# Mutating a minibinder against a cytidyltransferase-like protein

The target was a cytidyltransferase-like domain-containing protein from Gammaproteobacteria.

Target sequence: MLIQKIGSVHGRFQPFHNEHLDYILEAKKRCDFLWIGLTKYDRENLTNECSHRELDSSNPWMYSERVMMIRLALLEAGIPLSKFAFIPFPIDDPHKISLYIPENVICYTTIREMWNIEKIKRLEKYGYQVYVLKEDYSEDRLQGTNIRELIRNNNPSWTTMVPKAVSNFIISLNKKI

Starting binder: SAKDFARALLESDLSKEKIFSKIGFYAILANPDGDEEALENTVREQLDFLSENGLEGFTEDAFDDYFDD

Co-folded model of the target and the binder:
């Protein structure tokens, strides 16, 4: 009888893009069930809505919208809904991660530079086993900042940087970011 | 100091991506004990200096996007 192996991934996903999909698919190959952690999930709106939205231009999509992007992308990629689910991932308060996943869940990550290694050390400090999927020192990487700028400027090249399901979802929202 | 390093970055011909890489590298070297708050503060000091001196796009969220968690 096979024991269910449970893994986790995490990211900000503003928006969910093609390299995020590659990361999640690679992690999914190594586990039976995958927790998908969303970071920066509890940003507070402190004052009037217009002011705060302008200040938070780097996080234009709310938690549920990011969940929908990823859910749609994984379904499009053929991953059944029974094989993943979503949780908050308090990367900035790592002592709280155990409120959302048990310590026996494997954390999948990638390394590009020494800064990424510090994140691994933090997770290990709090008891999580970390499995490094890839060390990729490429400078030519997708970045949420660049994708968001292309969307704001109505430059359609952003649609090639995200899964088709994600581009369709973002367009359907008709949200000014 | 973080300001002195950031000034060298400001005066460099480096791309934005290489500047982010150097910011992360310096923060690690400046904080060898790996203290989380000190690492983050050292990153923030460099980003604030660059922004105060007119470079656009050097926010903490852009830094995080470069390293893509």
């Amino acid at each position: 009888m096979l024991i269910q192996k449970i893994g986790s991934v995490h990211g900000r996903f503003q928006p969910f893009h093609n390299e995020h999909l590659d990361y999640i698919l690679e992690a999914k190959k190594r586990c039976d069930f995958l927790w998908i952690g969303l970071t920066k999930y509890d940003r507070e709106n402190l004052t009037n809505e217009c002011s705060h939205r302008e200040l938070d231009s780097s996080n234009p999509w709310m938690y549920s919208e990011r969940v929908m992007m990823i859910r749609l992308a994984l379904l499009e990629a053929g991953i059944p809904l029974s094989k993943f689910a979503f949780i908050p991932f308090p990367i900035d308060d790592p002592h709280k991660i155990s409120l959302y996943i048990p310590e026996n869940v494997i954390c999948y990550t990638t390394i590009r530079e020494m800064w990424n290694i510090e994140k691994i050390k933090r997770l290990e400090k709090y008891g999580y086993q970390v499995y490094v999927l890839k060390e990729d020192y490429s400078e030519d990487r997708l970045q949420g900042t660049n994708i968001r700028e292309l969307i704001r400027n109505n430059n359609p090249s952003w649609t090639t940087m995200v899964p088709k399901a994600v581009s369709n979802f973002i367009i359907s929202l008709n949200k000014k970011i | 100091s973080a300001k002195d390093f950031a000034r060298a970055l400001l005066e460099s011909d480096l791309s934005k991506e290489k500047i982010f890489s150097k910011i992360g590298f310096y923060a690690i070297l400046a904080n060898p004990d790996g203290d989380e708050e000190a690492l983050e503060n050292t990153v923030r000091e460099q980003l604030d200096f660059l922004s105060e001196n007119g470079l656009e796009g050097f926010t903490e969220d852009a830094f995080d996007d470069y390293f893509d968690d």

All structures and outcomes here were predicted by computer, not measured in an experiment.

## Round 1: D69->P

The binder's last residue, D69, only grazed target H10 and T109. With proline there, the design scored about level with the starting binder, which remained the parent sequence. P69 rested against target Y23, and its backbone hydrogen-bonded to target R141, but these contacts brought no clear benefit.

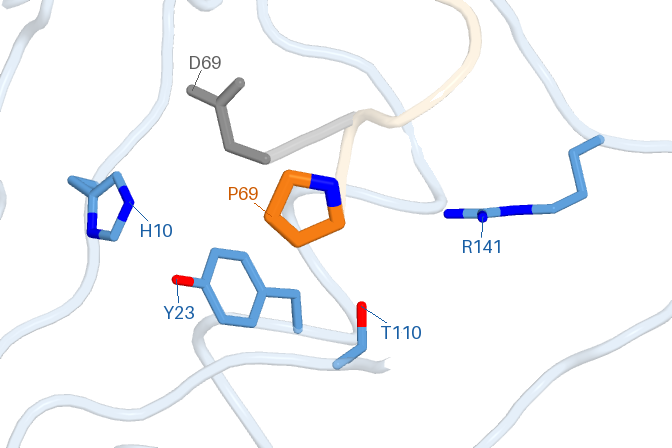
D69->P near target H10, Y23, T110 and R141, with the old side chain gray, the new one orange and target residues blue. Each close-up shows one of several predicted models, with close polar atoms joined by dashes; the text counts only contacts that most of the models share.

## Round 2: S21->N, D61->N and D65->H

Binder S21 hydrogen-bonded to target E113, D61 formed a salt bridge with target R43, and D65 paired with target R12 and R148. The triple mutant came out far behind in the prediction and was dropped. It could not be placed reliably on the target, possibly because acids facing these arginines had been removed.

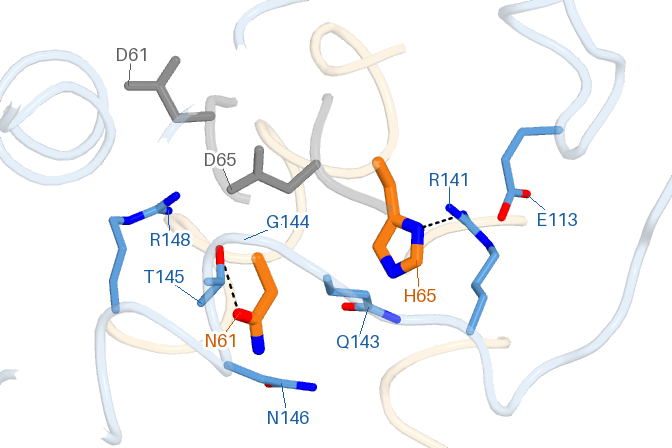
D65->H and D61->N, with target G144, T145 and R148.

## Round 3: D61->E, Y66->N and D68->V

Binder D61 paired with target R43, while Y66 and D68 hydrogen-bonded to target E113 and H20, respectively. The variant underperformed the parent sequence in silico. In a shifted pose, E61 kept the salt bridge and V68 met target H10 and G11, but N66 hardly reached target E113. Binder D65 also lost target R148, so several weakened contacts may have contributed.

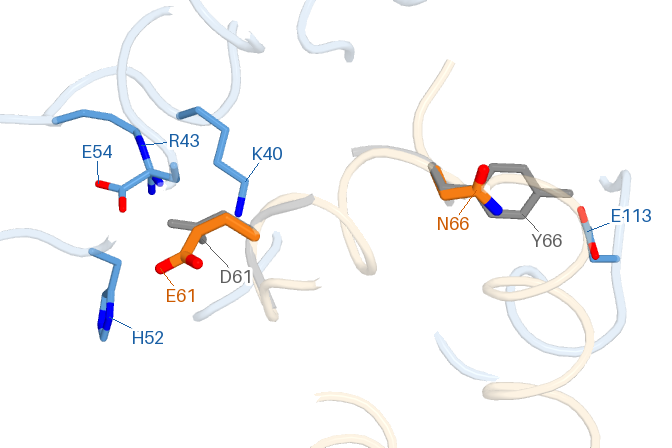
D61->E and Y66->N, with target K40, R43 and E113.

## Round 4: G24->A and D69->S

Binder G24 lay just within reach of target W115, as D69 did of target H10 and T109. Mutating both made no real difference, and neither change was kept. A24 leaned on target W115 and S69 on target Y23, but binder E36 lost its salt bridge to target R122, perhaps offsetting the added packing.

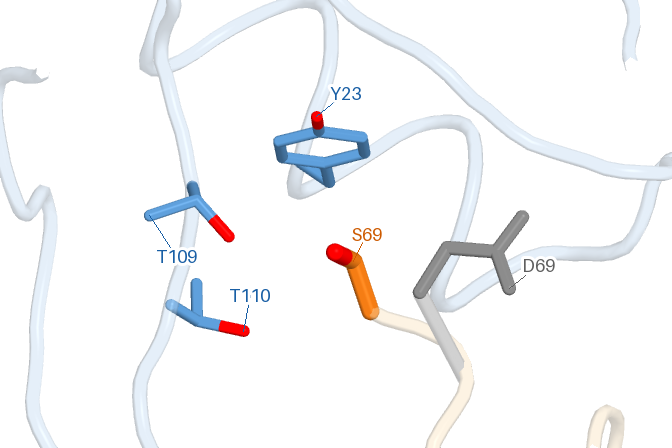
D69->S beside target Y23, T109 and T110.

## Round 5: E36->D and D69->H

E36, in the binder's third helix, paired with target R122, while D69 brushed target H10 and T109. This variant roughly tied with the parent sequence and was set aside. The shorter D36 preserved the salt bridge, and H69 engaged target H10, Y23, T110 and R141. Extra contacts at the tail again seemed to count for little.

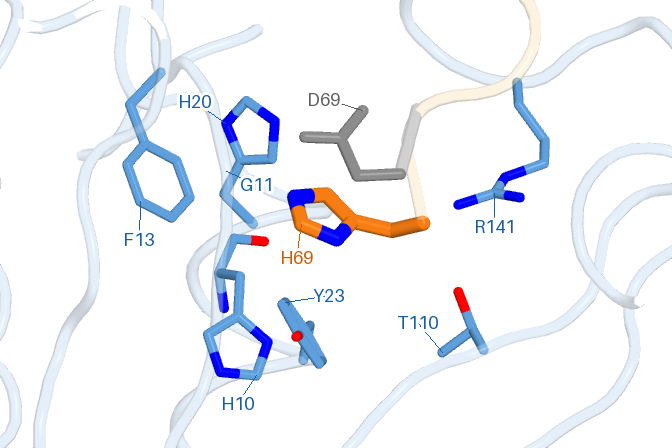
D69->H among target H10, Y23, T110 and R141.

## Round 6: A27->E, D61->E and D68->P

Binder A27 sat at the edge of target W115, D61 paired with target R43, and D68 hydrogen-bonded to target H20. Together the mutations scored far below the parent sequence. No dependable binding arrangement emerged. A charge beside the tryptophan or a proline restricting the tail could have been responsible, but the effects were not separated.

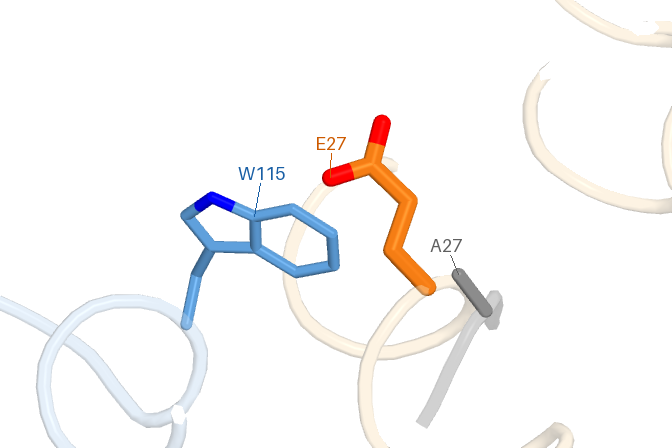
A27->E next to target W115.

## Round 7: A62->E

A62, in the binder's fourth helix, made only glancing contact with target T145. Glutamate left the prediction essentially unchanged and was not adopted. E62 hydrogen-bonded to target S58, lay against T145 and formed a salt bridge with R148. The cost of drawing a charged group out of water may have cancelled these gains.

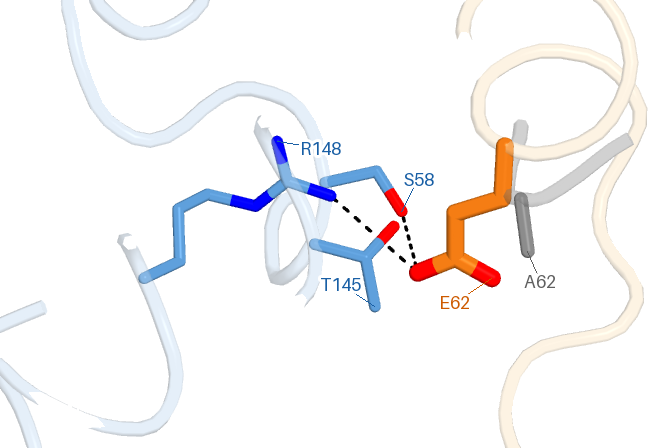
A62->E with target S58, T145 and R148.

## Round 8: A27->M and L39->M

Binder A27 skimmed target W115, and L39 was packed against target W115 and E118. The methionine pair underperformed by a wide margin, so the parent sequence stood. The binder's position became too uncertain to read contacts. Both designs with a larger residue 27 had fared badly, hinting at limited room there, although each carried other mutations.

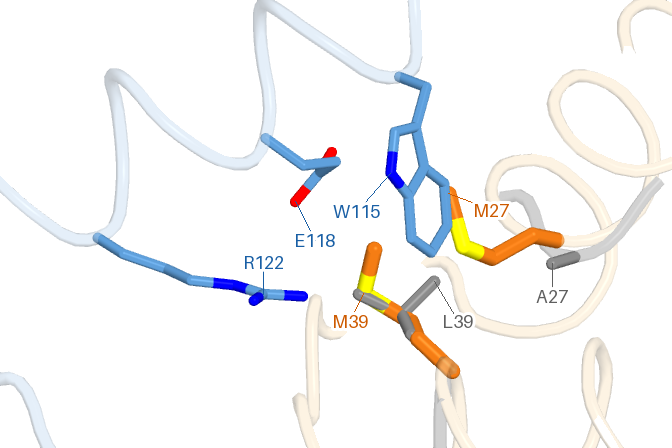
L39->M and A27->M, with target W115, E118 and R122.

## Round 9: D61->A and D69->L

Binder D61 paired with target R43 but also lay near the like-charged target D56, and D69 scarcely met target H10 and T109. The result was a near tie, leaving the parent sequence in place. The A61 backbone hydrogen-bonded to target R12, and L69 touched target K119. Removing an attraction and a repulsion together may have evened out.

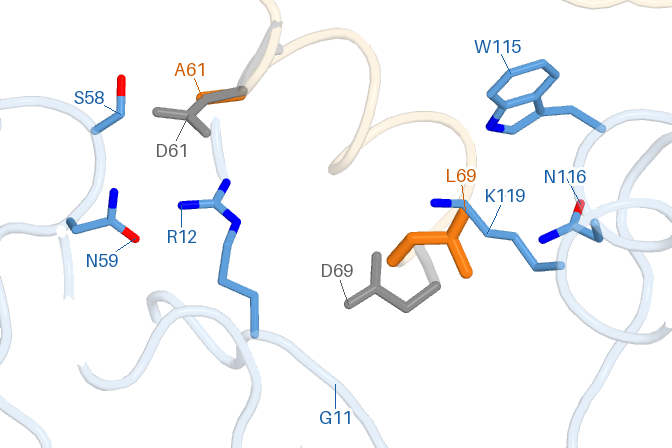
D69->L and D61->A, with target R12, S58 and K119.

## Round 10: D65->E

Binder D65, in the fourth helix, formed salt bridges with target R12 and R148 and contacted target G144 and T145. Glutamate came out ahead in the prediction, and this design became the parent sequence. E65 lay against target R12 while still bonding to T145 and R148, and binder D61 gained a salt bridge to R12. The extra methylene probably let the same negative charge fit better among the arginines.

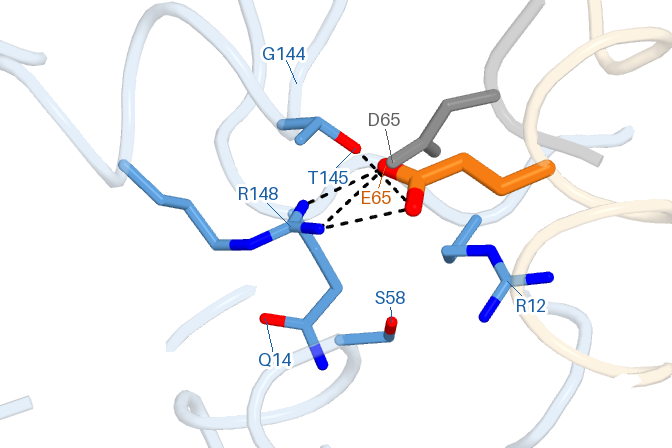
D65->E among target R12, G144, T145 and R148.

## Round 11: E17->D and D68->T

In the new parent sequence, E17 lightly touched target Q143 and N146, and D68 paired with target R12. The double mutant scored far below it and was discarded. D17 remained peripheral, T68 found no stable partner, and binder D61 lost its bonds to target R12. Binder E65 picked up a salt bridge to that arginine, but apparently this did not compensate.

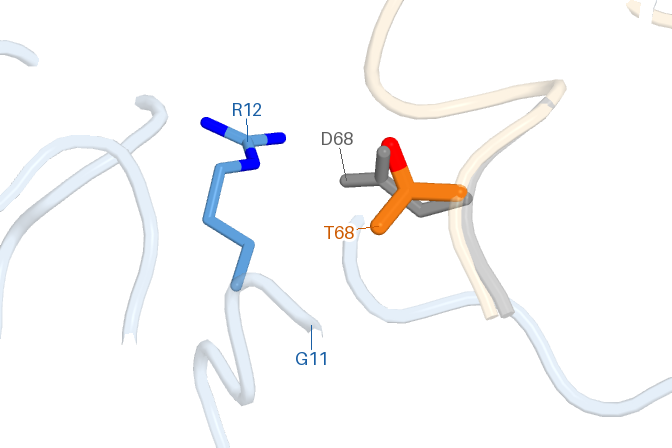
D68->T near target G11 and R12.

## Round 12: Y66->E and D68->Q

Binder Y66 lay against target E113 and R141 and hydrogen-bonded to both, while D68 paired with target R12. Replacing them put the design behind the parent sequence in the prediction. E66 only grazed target R112 and R141, and Q68 hydrogen-bonded to target T39. Losing the aromatic ring, the tail's charge or both was the likely cost.

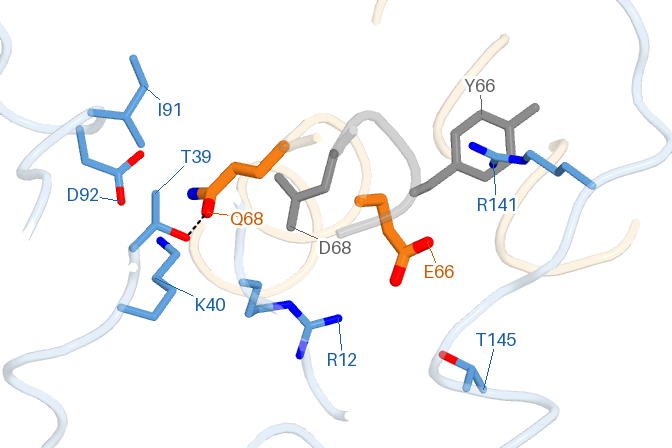
Y66->E and D68->Q, with target R12, T39 and R141.

## Round 13: A62->E, F67->H and D69->P

Binder A62 had no lasting contact, F67 lay against target E113 and W115, and D69 now engaged target Y23, T109, T110 and K119. The combination far outperformed the parent sequence in silico, and all three mutations were carried forward.

E62 bonded to target S58 and R148, H67 hydrogen-bonded to target E113 while staying against W115, and P69 nestled against target H10, Y23 and T109. Histidine plausibly suited a site offering both a ring and an acid. It was never tried alone, however, and the other mutations, each neutral in the starting binder, may have helped in this setting.

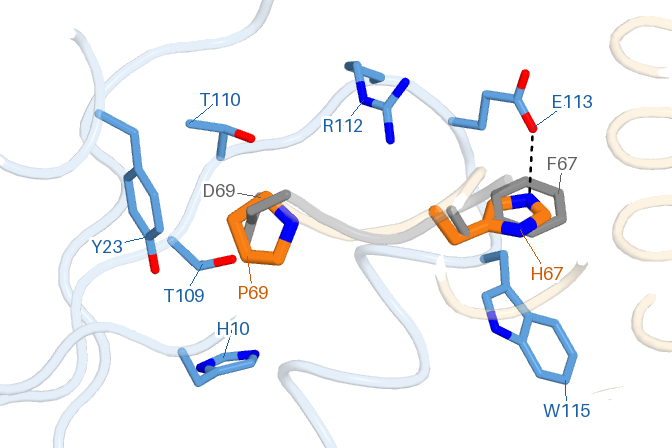
D69->P and F67->H, with target H10, Y23, E113 and W115.

## Round 14: F25->D and L39->K

Binder F25 rested on target M114, and L39 on target W115 and E118. The charged replacements scored above the parent sequence, and both were retained. K39 kept the packing and added a salt bridge to target E118, a plausible benefit of lysine's long, charge-tipped chain. D25 still touched target M114, now joined by binder L29, but sat near the like-charged target E113, so its own contribution was unclear.

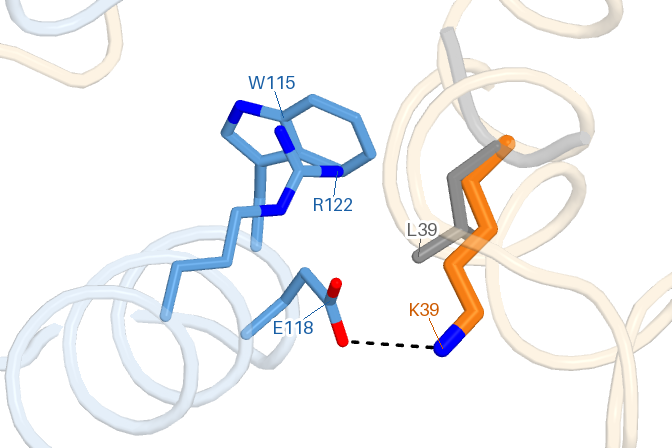
L39->K with target W115, E118 and R122.

## Round 15: E36->F

Binder E36 lay against target R122 and paired with target K125. Phenylalanine came out about even, so the parent sequence was unchanged. The ring contacted target W115, E118, K119 and R122, but the pairing with K125 disappeared, as did binder E40's salt bridge to K119. Broader packing seemed to be traded for charge attraction.

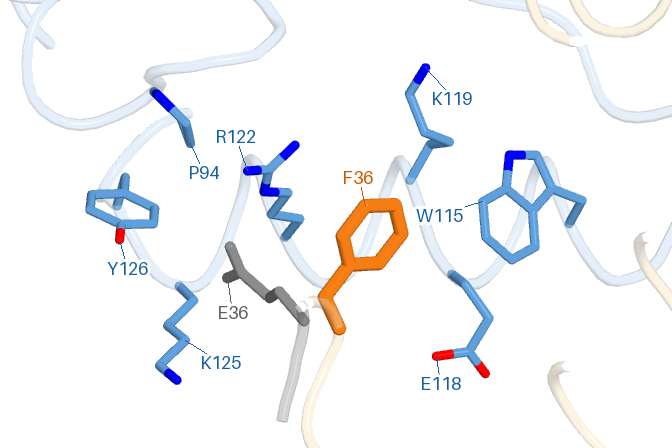
E36->F among target W115, E118, K119, R122 and K125.

## Round 16: E40->Q, E65->D and P69->D

Binder E40 formed salt bridges with target K119 and R122, E65 did so with target R12 and R148, and P69 rested on target H10, Y23 and T109. This variant fell far behind in the prediction and was rejected. Q40 kept only its packing against target W115, D65 held only target R12, and D69 hydrogen-bonded to target T109 and T110. The lost salt bridges probably mattered, though no single mutation could be blamed.

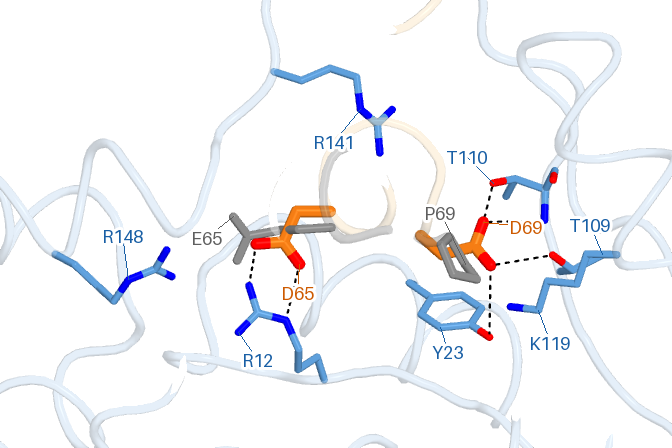
P69->D and E65->D, with target R12, Y23, T109 and R148.

## Round 17: I28->V and E36->F

Binder I28 touched target M114, W115 and E118, while E36 contacted target R122 and K125. The pair outperformed the parent sequence in silico, and the variant took its place. V28 kept the same partners, and F36 spread across target W115, E118, K119 and R122. Because E36->F alone had been neutral, valine evidently tipped the balance in its presence. The smaller side chain may have eased the ring's fit, although the contacts did not show how.

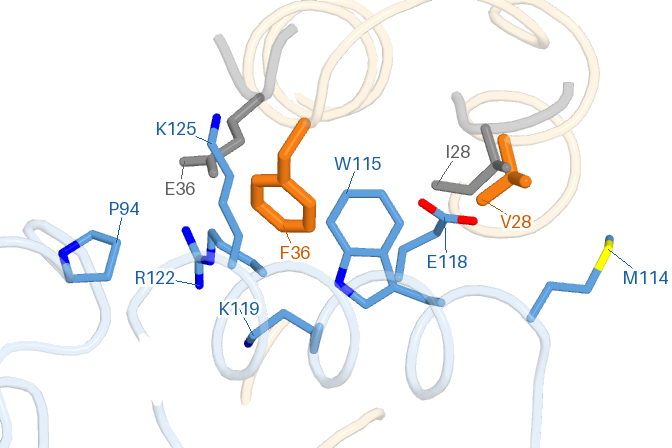
E36->F and I28->V, with target M114, W115, E118 and R122.

## Round 18: D64->P

Binder D64, in the fourth helix, paired with target K40 and lay near the like-charged target D92. With proline, the design scored far below the parent sequence, and no trustworthy pose was found. Proline lacks the backbone hydrogen that helices rely on, so it probably distorted this contact-rich segment as well as removing the salt bridge.

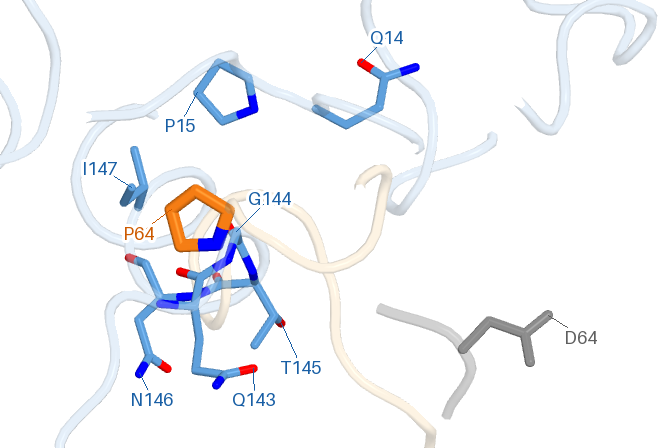
D64->P, with target Q14, G144 and T145.

## The resulting design

The best design came from round 17 and scored far above the starting binder in the prediction. It carried F25->D, I28->V, E36->F, L39->K, A62->E, D65->E, F67->H and D69->P.

Final binder: SAKDFARALLESDLSKEKIFSKIGDYAVLANPDGDFEAKENTVREQLDFLSENGLEGFTEDEFDEYHDP

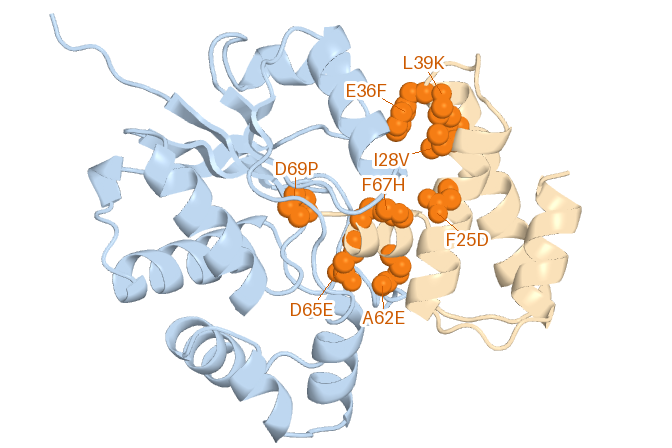
The final complex, with the target pale blue, the binder pale orange and side chains that differ from the start as orange spheres.

## What this target wants from a binder

The predictions favored an acidic fourth helix facing target R12, K40, R43 and R148. Glutamate at binder position 65 was the clearest single gain, with D61, E62 and D64 supplying further salt bridges.

They also favored close packing around target W115, provided by binder V28, F36, K39, V43, F63 and H67. At the rim of this patch, the preferred designs matched polar partners: binder K39 with target E118, binder Y66 and H67 with target E113, and binder E40 with target R122. Binder position 69 tolerated varied side chains, with proline against target Y23 in the best design.

The predictions argued against proline at binder position 64. Designs that enlarged A27, replaced Y66 or D68, or removed the acid at position 40 or 65 also scored lower, though those warnings came only from combined mutations.